# Redesigning an antibody against a DUF6950 protein

The antibody Fv studied here covers a patch of a DUF6950 domain-containing protein from Acidobacteriaceae. Much of this surface is one loop, which runs from acidic and polar residues through a hydrophobic middle to a positively charged end.

Target: MSLPKKQHWHTRAFHPFLVDRAQTPFAWGTNDCALFSADAILANTGVDIATDFRGKYTDKRSAFLLIRSLTGGSTVADAAAYCAQKHGLVEHQHPLMAKRGDLVVVADGDELICGVVHLSGHVISVSESDTVRLPITKVVRSWSV

Starting antibody: VH: QVQLQESGPGLVKPSETLSLTCTVSGFLTEDNWYHWVRQAPGKGLEWLGVIDLEDLIFYNTPFTSRLTISVDTSKNQFSLKLSSVTAADTAVYYCARINTRNKEHWGQGTLVTVSS VL: EIVLTQSPDFQSVTPKEKVTITCRASQSVSNYLHWYQQKPDQSPKLLIKHASELVSGIPSRFSGSGSGTDFTLTINSLEAEDAATYYCQQGRHVPLTFGQGTKLEIK

A model of the two together, with the target as the first chain:
Amino acid sequence: MSLPKKQHWHTRAFHPFLVDRAQTPFAWGTNDCALFSADAILANTGVDIATDFRGKYTDKRSAFLLIRSLTGGSTVADAAAYCAQKHGLVEHQHPLMAKRGDLVVVADGDELICGVVHLSGHVISVSESDTVRLPITKVVRSWSV
Amino acid sequence: QVQLQESGPGLVKPSETLSLTCTVSGFLTEDNWYHWVRQAPGKGLEWLGVIDLEDLIFYNTPFTSRLTISVDTSKNQFSLKLSSVTAADTAVYYCARINTRNKEHWGQGTLVTVSS
Amino acid sequence: EIVLTQSPDFQSVTPKEKVTITCRASQSVSNYLHWYQQKPDQSPKLLIKHASELVSGIPSRFSGSGSGTDFTLTINSLEAEDAATYYCQQGRHVPLTFGQGTKLEIK
């Protein structure tokens, strides 16, 4: 099932969220790709899918220890899948066929990055090196939000 | 329950454009992806492309120069145009809809024969 | 393009027997491998999604397994109504592709 979105969420929640976050630097435990994505979903729906992660790690090492503890896996994709499953989000059969506001995992080289789908067929997120804007063709997993 | 129906000419001459329409009972909605798939007689299924009501359009690679998929929300239809057809384009053409819960609805299919 | 190769192309089977159909992908599709059934003069029908998830309303004699490049569809006790062509389909990469099909007939 998808989460109920707020009235006019494209223009009244998602866009303002992106504007507000545009100048916020990457930080593990506050503004990493997973929490950025969860914050976008929270803005659009009022639901925090990352409650089992939020406030429970402070750096890269503690983040991945927590992923292993909760999921048994070792990747950001495992964290995304855990949060999606907990909230009943349906994984798309065709991951590149995702819609605006959907939770996705993209591959950029060897790196997996959580993000959300935005306009013009792009995924928006943050990473240690920069703000992330990648084409939807880089999506490897996607869930309906 | 949703029903899909393909319509269009059953016979098309070589070098001309094959044009098909899929009519969806009810409305085209943002919660769906709209596909075209074809099947040559006695052969397997071949995905042609997909469109939604947002920014998504993908075409199968060998068709990118000949294929156009479009929507008309006022008529609850999506369409396929395949230009410069040959006998190799003779097939049953299916339209299909997949929603955000991965539920699929397929049309019955329509045979298009390309023959001089 | 991801090529899906099914085996066998054709099988004639006695009712109540176990049937196994394999699908091999030319590169990994993770679990984005789906199985369709197509009876003569009908449109395809989804049986199994995400390699092993049985679609609601599909009989439990159907099951799927595999991940990555090697997948299997199993029919544990074949019924006469299962005479059909079966296709695997990968959803991981665009273009979406189907296997060449496996036709099952009942003896």
């Amino acid at each position: 099932m998808s989460l109920p979105k707020k009235q006019h969420w494209h223009t009244r929640a998602f866009h303002p969220f992106l504007v507000d976050r545009a100048q916020t630097p990457f930080a593990w435990g506050t503004n990493d790709c997973a929490l950025f994505s969860a914050d976008a979903i929270l803005a659009n729906t009022g639901v925090d899918i990352a409650t089992d992660f939020r406030g429970k790690y402070t750096d890269k090492r503690s983040a991945f220890l927590l992923i292993r503890s909760l999921t048994g896996g070792s990747t950001v994709a495992d964290a995304a899948a855990y949060c999606a499953q907990k909230h009943g989000l349906v994984e798309h059969q065709h991951p590149l066929m995702a819609k605006r506001g959907d939770l996705v995992v993209v591959a950029d080289g060897d790196e997996l990055i959580c993000g959300v789908v935005h306009l013009s067929g792009h995924v928006i997120s943050v990473s240690e090196s920069d703000t992330v804007r990648l084409p939807i063709t880089k999506v490897v997993r996607s869930w309906s939000v | 329950q949703v029903q899909l129906q393909e319509s269009g000419p059953g016979l098309v001459k070589p070098s001309e454009t094959l044009s098909l329409t899929c009519t969806v009972s009810g409305f085209l909605t943002e919660d769906n992806w709209y596909h075209w798939v074809r099947q040559a007689p006695g052969k397997g299924l071949e995905w042609l492309g997909v469109i939604d009501l947002e920014d998504l359009i993908f075409y199968n690679t060998p068709f990118t120069s000949r294929l156009t998929i479009s929507v008309d929300t006022s008529k609850n239809q999506f369409s396929l145009k395949l230009s410069s057809v040959t006998a190799a384009d003779t097939a049953v053409y299916y339209c299909a809809r997949i929603n955000t819960r991965n539920k699929e609805h397929w049309g019955q299919g329509t045979l298009v024969t390309v023959s001089s | 393009e991801i090529v899906l190769t099914q085996s066998p192309d054709f099988q004639s089977v006695t009712p109540k027997e176990k049937v196994t159909i394999t699908c091999r992908a030319s590169q990994s599709v993770s679990n984005y491998l789906h199985w369709y059934q197509q009876k003569p003069d009908q449109s395809p029908k989804l049986l199994i999604k995400h390699a092993s998830e049985l679609v609601s309303g599909i009989p439990s004699r159907f099951s799927g397994s595999g991940s990555g490049t090697d997948f299997t569809l199993t029919i544990n006790s074949l019924e006469a109504e299962d005479a059909a062509t079966y296709y695997c389909q990968q959803g991981r990469h665009v273009p979406l592709t189907f296997g060449q099909g496996t036709k099952l007939e009942i003896k």

All structures and binding effects below are computed, and however reasonable they look, none is measured. Numbering is sequential along each chain. Antibody residues are marked VH or VL, and unmarked residues belong to the target. Each variant is built on and compared with the baseline, the best design so far.

1. VH W33I + VH L56E + VL H34Y is predicted to weaken binding greatly. In the baseline, VH W33 lies against H92, M97, A98 and K99, VH L56 also meets M97, and VL H34 hydrogen-bonds to the Q93 backbone. The variant cannot be placed reliably, so its contacts are unknown, though a charge beside hydrophobic M97 may be costly.

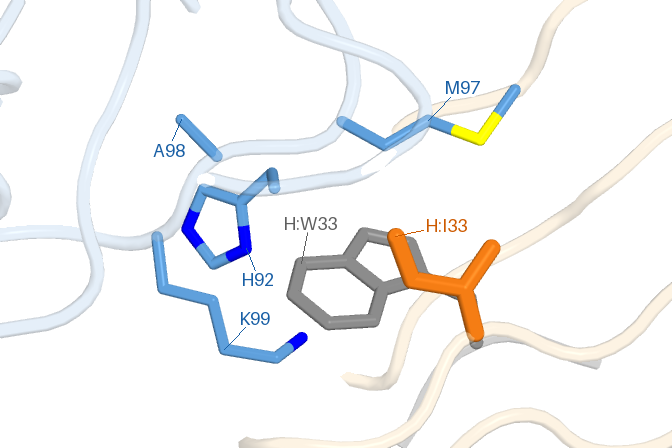
VH W33I, overlaid on the earlier pose near target H92, M97 and K99, with the old side chain gray, the new one orange and target residues blue. Only one of the repeated predictions is pictured each time, with dashes for its possible hydrogen bonds; the text counts only contacts that most of the models share.

2. VH W33N + VH R101N + VL N31K is favored by the calculation and becomes the baseline. VL K31 makes a salt bridge to E91 where asparagine had no steady contact, although it also approaches positive R141. VH N101 trades packing on M1 for a hydrogen bond to its backbone, while VL Y32 and VL Y36 gain bonds to R141 and Q93, respectively. VH N33 only grazes M97, so the polar gains may outweigh the lost tryptophan packing.

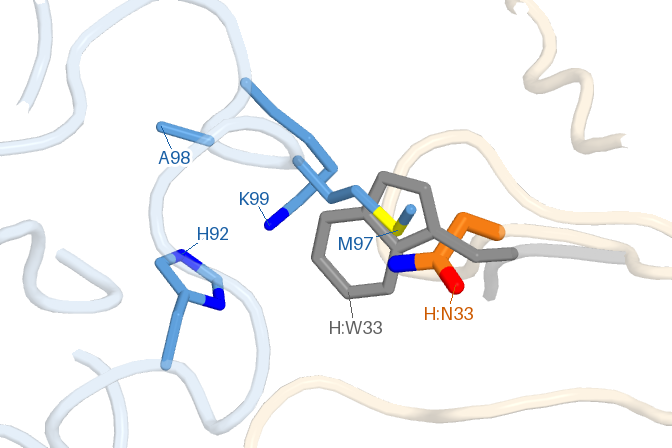
VH W33N with target H92, M97, A98 and K99.

3. VL Y32M + VL G91Y is strongly disfavored. VL Y32 normally rests on E91 and P95 and hydrogen-bonds to E91, R141 and the V140 backbone, a network methionine cannot reproduce. Tyrosine in place of tiny VL G91 may also crowd Q93, H94 and P95, but there is no dependable pose to confirm this.

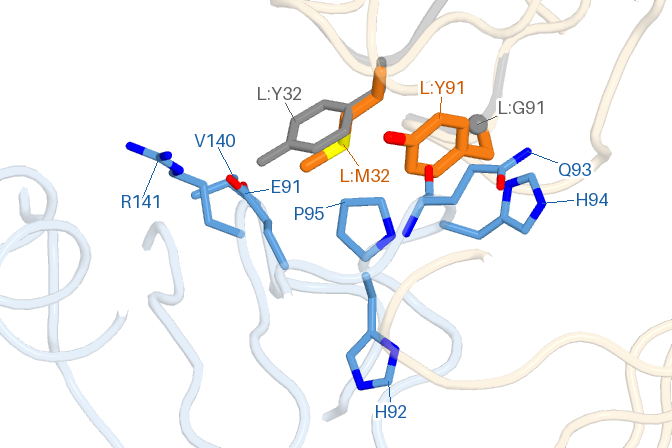
VL Y32M and VL G91Y, overlaid on the earlier pose beside target E91 to P95, V140 and R141.

4. VH V50M + VH N102H is predicted to bind more weakly. VH N102 bonds to the backbone at E91 and Q93, whereas histidine finds no stable contact. VH V50 sits against M97, but the longer methionine merely brushes L96. Despite new packing elsewhere, VH D55 also loses its bonds to R100 and S120, suggesting a shifted fit.

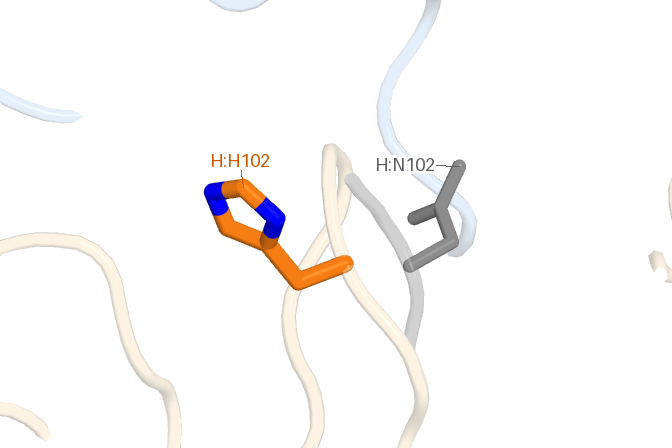
VH N102H, with the old antibody overlaid on the new pose and no target residue near enough to draw.

5. With VH E30T + VL L96H, predicted binding weakens sharply. VH position 30 skims K99 either way. The clearer change is at VL 96, where leucine contacts both H94 and M97 but histidine keeps only H94. VH H35 loses M97 too, so poorer cover of this methionine is a plausible cause.

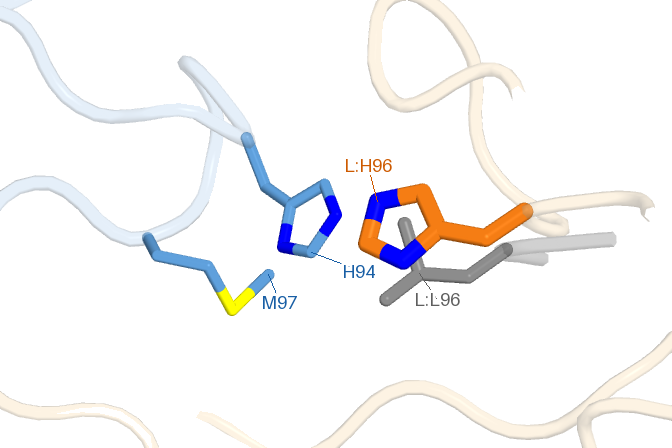
VL L96H with target H94 and M97.

6. The calculation heavily disfavors VH D55G + VL Y32N. Glycine gives up the aspartate's salt bridge to R100 and hydrogen bond to the S120 backbone. The short VL N32 retains only glancing contacts in place of the tyrosine's network, and VL K31 loses its bridge to E91. Both ends of the target loop thus lose partners.

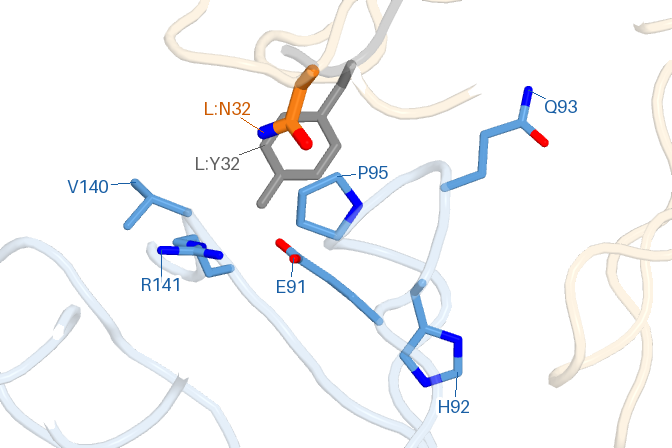
VL Y32N with target E91, P95, V140 and R141.

7. VL H34F + VL H50I + VL R92F is predicted to bind far more weakly. The baseline histidines bond to the backbone of Q93 and H92, respectively, and VL R92 leans on V140. No reliable pose emerges, but the hydrophobic replacements cannot make those hydrogen bonds, which may explain the loss.

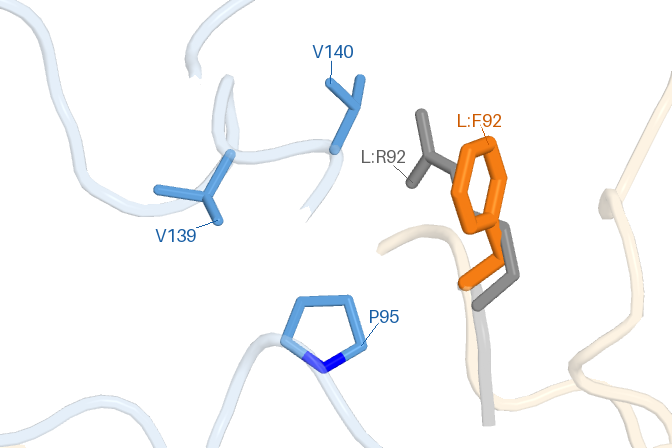
VL R92F with target P95, V139 and V140.

8. VH T100Q + VH N102Q leaves predicted binding about the same and is not kept. VH Q100 replaces packing on S144 with hydrogen bonds to S2 and S144. VH Q102 keeps the Q93 backbone bond and exchanges the one to E91 for a bond to H92. Losses elsewhere, including the bridge from VH D55 to R100, may cancel the gains.

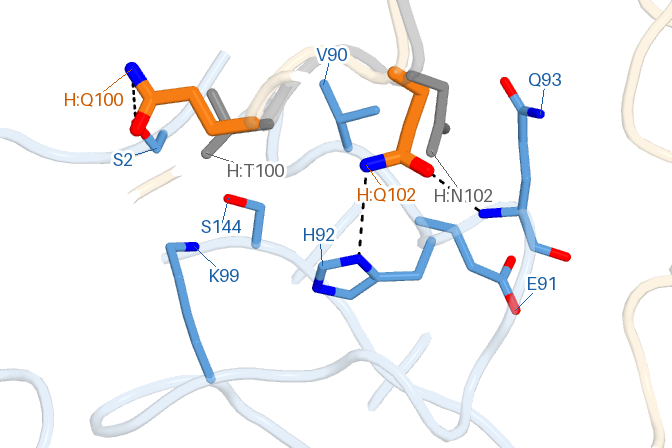
VH T100Q and VH N102Q with target S2, V90 to Q93 and S144.

9. VH I98V + VH E104N is predicted to strengthen binding, and both replacements carry forward. Contacts change too little to explain why: VH 98 still touches the loop only lightly, and VH 104 still hydrogen-bonds to Q93. One possibility is that a neutral amide sheds its surrounding water more cheaply than a charged glutamate.

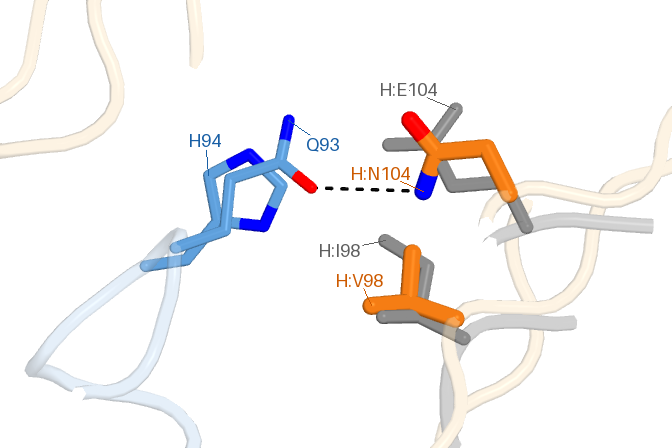
VH I98V and VH E104N with target Q93 and H94.

10. For VH E54D + VH V98A + VL K31F, the prediction is much weaker binding. The shorter VH D54 keeps a salt bridge to R100 but loses the bond to its backbone, and neighboring VH D55 lets go of R100 and S120. VH A98 loses the valine's light contacts. VL F31 lies against E91 and R141 but cannot replace the lysine's salt bridge.

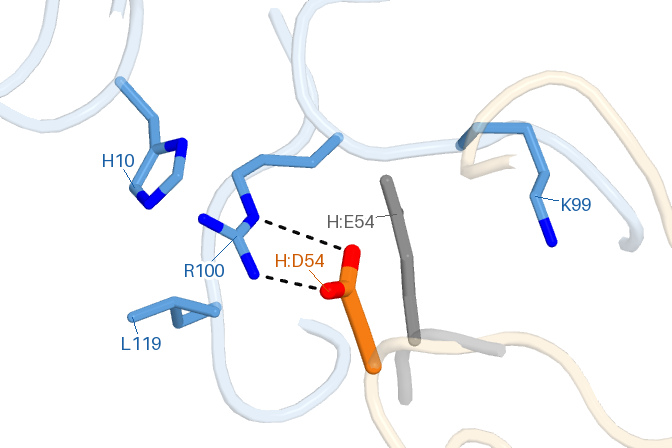
VH E54D with target H10, K99, R100 and L119.

11. VL H50S + VL G91N is disfavored by a wide margin. Serine is probably too short to mimic VL H50, which contacts E91 and Q93 and bonds to the H92 backbone. Asparagine adds bulk where VL G91 lies close to the loop. Without a trustworthy pose, either explanation remains tentative.

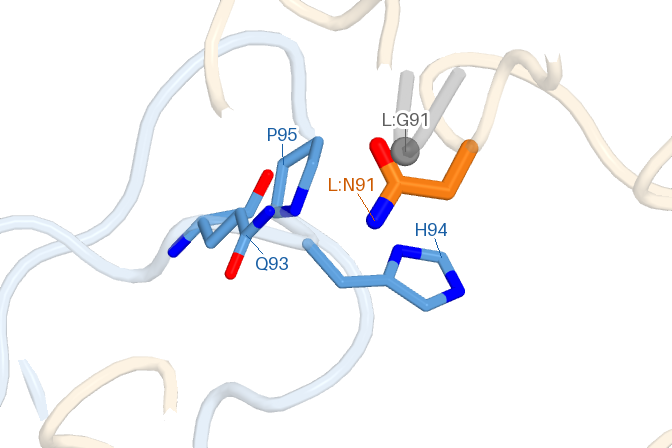
VL G91N with target Q93, H94 and P95.

12. VH T100S + VL H50K is predicted to bind more tightly and becomes the baseline. VL K50 still lies against Q93, but bonds to the backbone of E91 instead of H92. A flexible, positive donor may suit this acidic end of the loop. VH 100 grazes V90 and S144 before and after, although its contribution cannot be separated out.

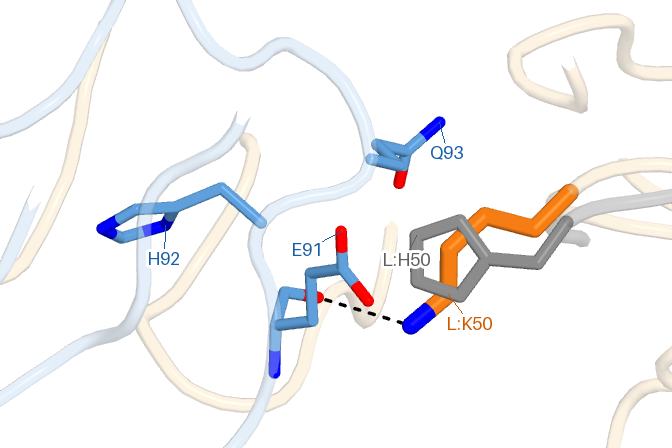
VL H50K with target E91, H92 and Q93.

13. VH D55G + VH S100T + VL K50H is predicted to weaken binding. Two replacements undo variant 12, with VL H50 returning to the H92 backbone and VH T100 resting on S144. Glycine again removes the bonds to R100 and S120. Both the reversal and the missing aspartate could contribute.

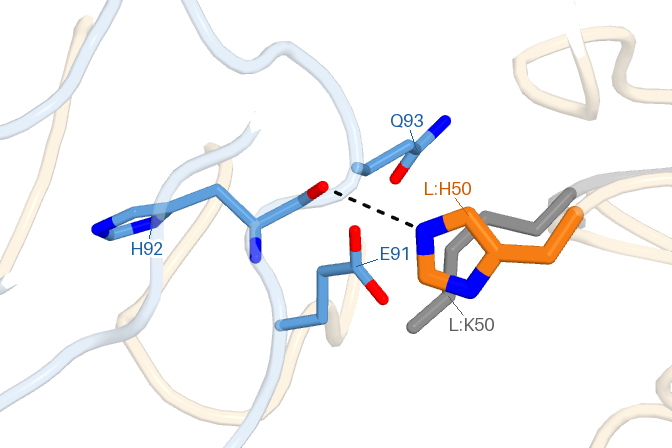
VL K50H with target E91, H92 and Q93.

14. The calculation strongly disfavors VL Y32D + VL L96Y. VL D32 keeps contact with P95 but loses E91, whose negative charge may repel it. VL Y96, like histidine earlier, holds H94 and loses M97. VH H35 also parts from M97, and VH D55 loses its bonds to R100 and S120.

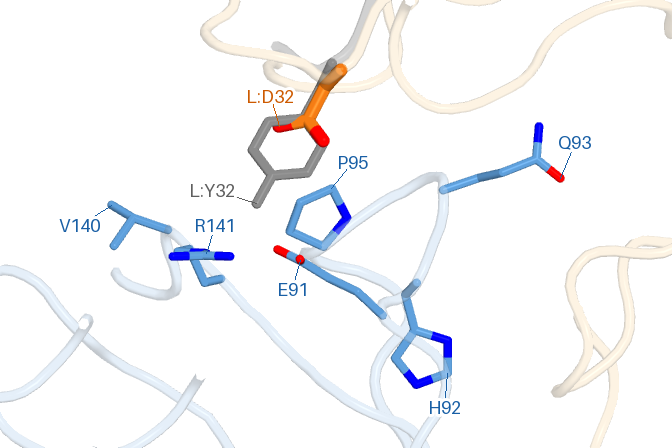
VL Y32D with target E91, P95, V140 and R141.

15. VL R92H + VL V94L is predicted to bind much more weakly. Histidine only brushes V140 and L96, whereas arginine packs against V140. VL 94 meets target L96 with either side chain. Elsewhere, VH F58 loses T137 while K99 gains partners, so the contacts do not readily explain so large a drop.

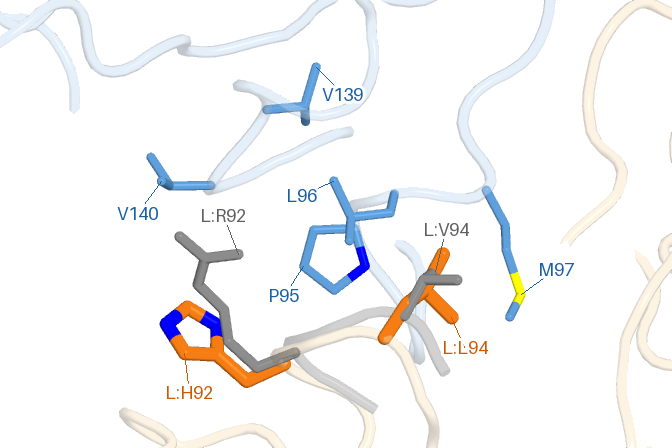
VL R92H and VL V94L with target P95, L96, M97, V139 and V140.

16. VH D31Y + VH N102T + VL Y32V greatly weakens predicted binding. It replaces the aspartate resting on K99, the asparagine bonded to the E91 and Q93 backbone, and the tyrosine spanning E91 and P95. The new pose is uncertain, but disturbing these contacts together is a likely cause.

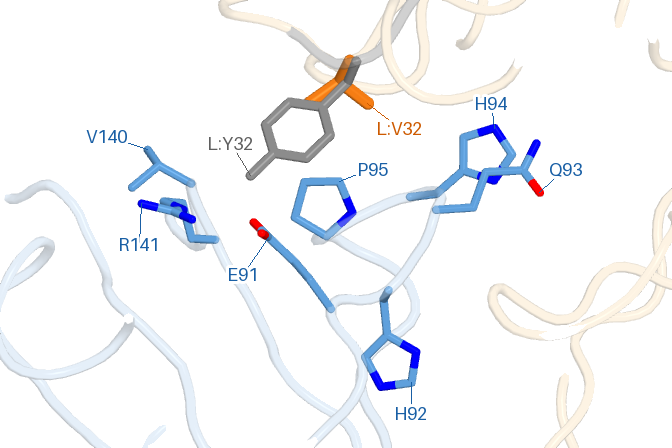
VL Y32V with target E91 to P95, V140 and R141.

The best design overall is variant 12, which is predicted to bind far more tightly than the start and has a confidently modelled interface. It carries VH W33N + VH I98V + VH T100S + VH R101N + VH E104N + VL N31K + VL H50K.

Final antibody: VH: QVQLQESGPGLVKPSETLSLTCTVSGFLTEDNNYHWVRQAPGKGLEWLGVIDLEDLIFYNTPFTSRLTISVDTSKNQFSLKLSSVTAADTAVYYCARVNSNNKNHWGQGTLVTVSS VL: EIVLTQSPDFQSVTPKEKVTITCRASQSVSKYLHWYQQKPDQSPKLLIKKASELVSGIPSRFSGSGSGTDFTLTINSLEAEDAATYYCQQGRHVPLTFGQGTKLEIK

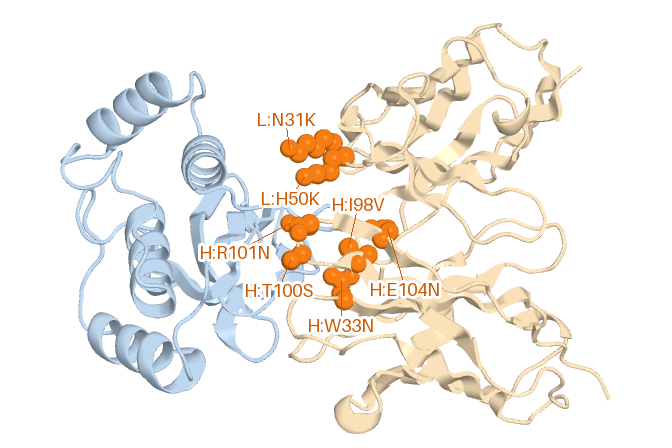
The final complex, with the target pale blue, the antibody pale orange and side chains that differ from the start as orange spheres.

Because every variant combines replacements, the needs of single positions are inferences. Along E91 to Q93, the predictions favor hydrogen-bonding partners: asparagine at VH 102 and VH 104, histidine at VL 34, lysine at VL 31 and VL 50, and tyrosine at VL 32, whose ring also covers P95. Glutamine appears tolerated at VH 102.

Around L96 and M97, they favor moderate aliphatic side chains, as in VH V50, VH L56, VL V94 and VL L96, with no need for tryptophan at VH 33. At the edges, they favor acidic VH E54 and VH D55 beside R100, and VL R92 against V140. Disfavored designs tend to replace VL Y32, enlarge VL G91, put a ring at VL 96, strip the side chain from VH 55, or turn the loop's polar partners hydrophobic.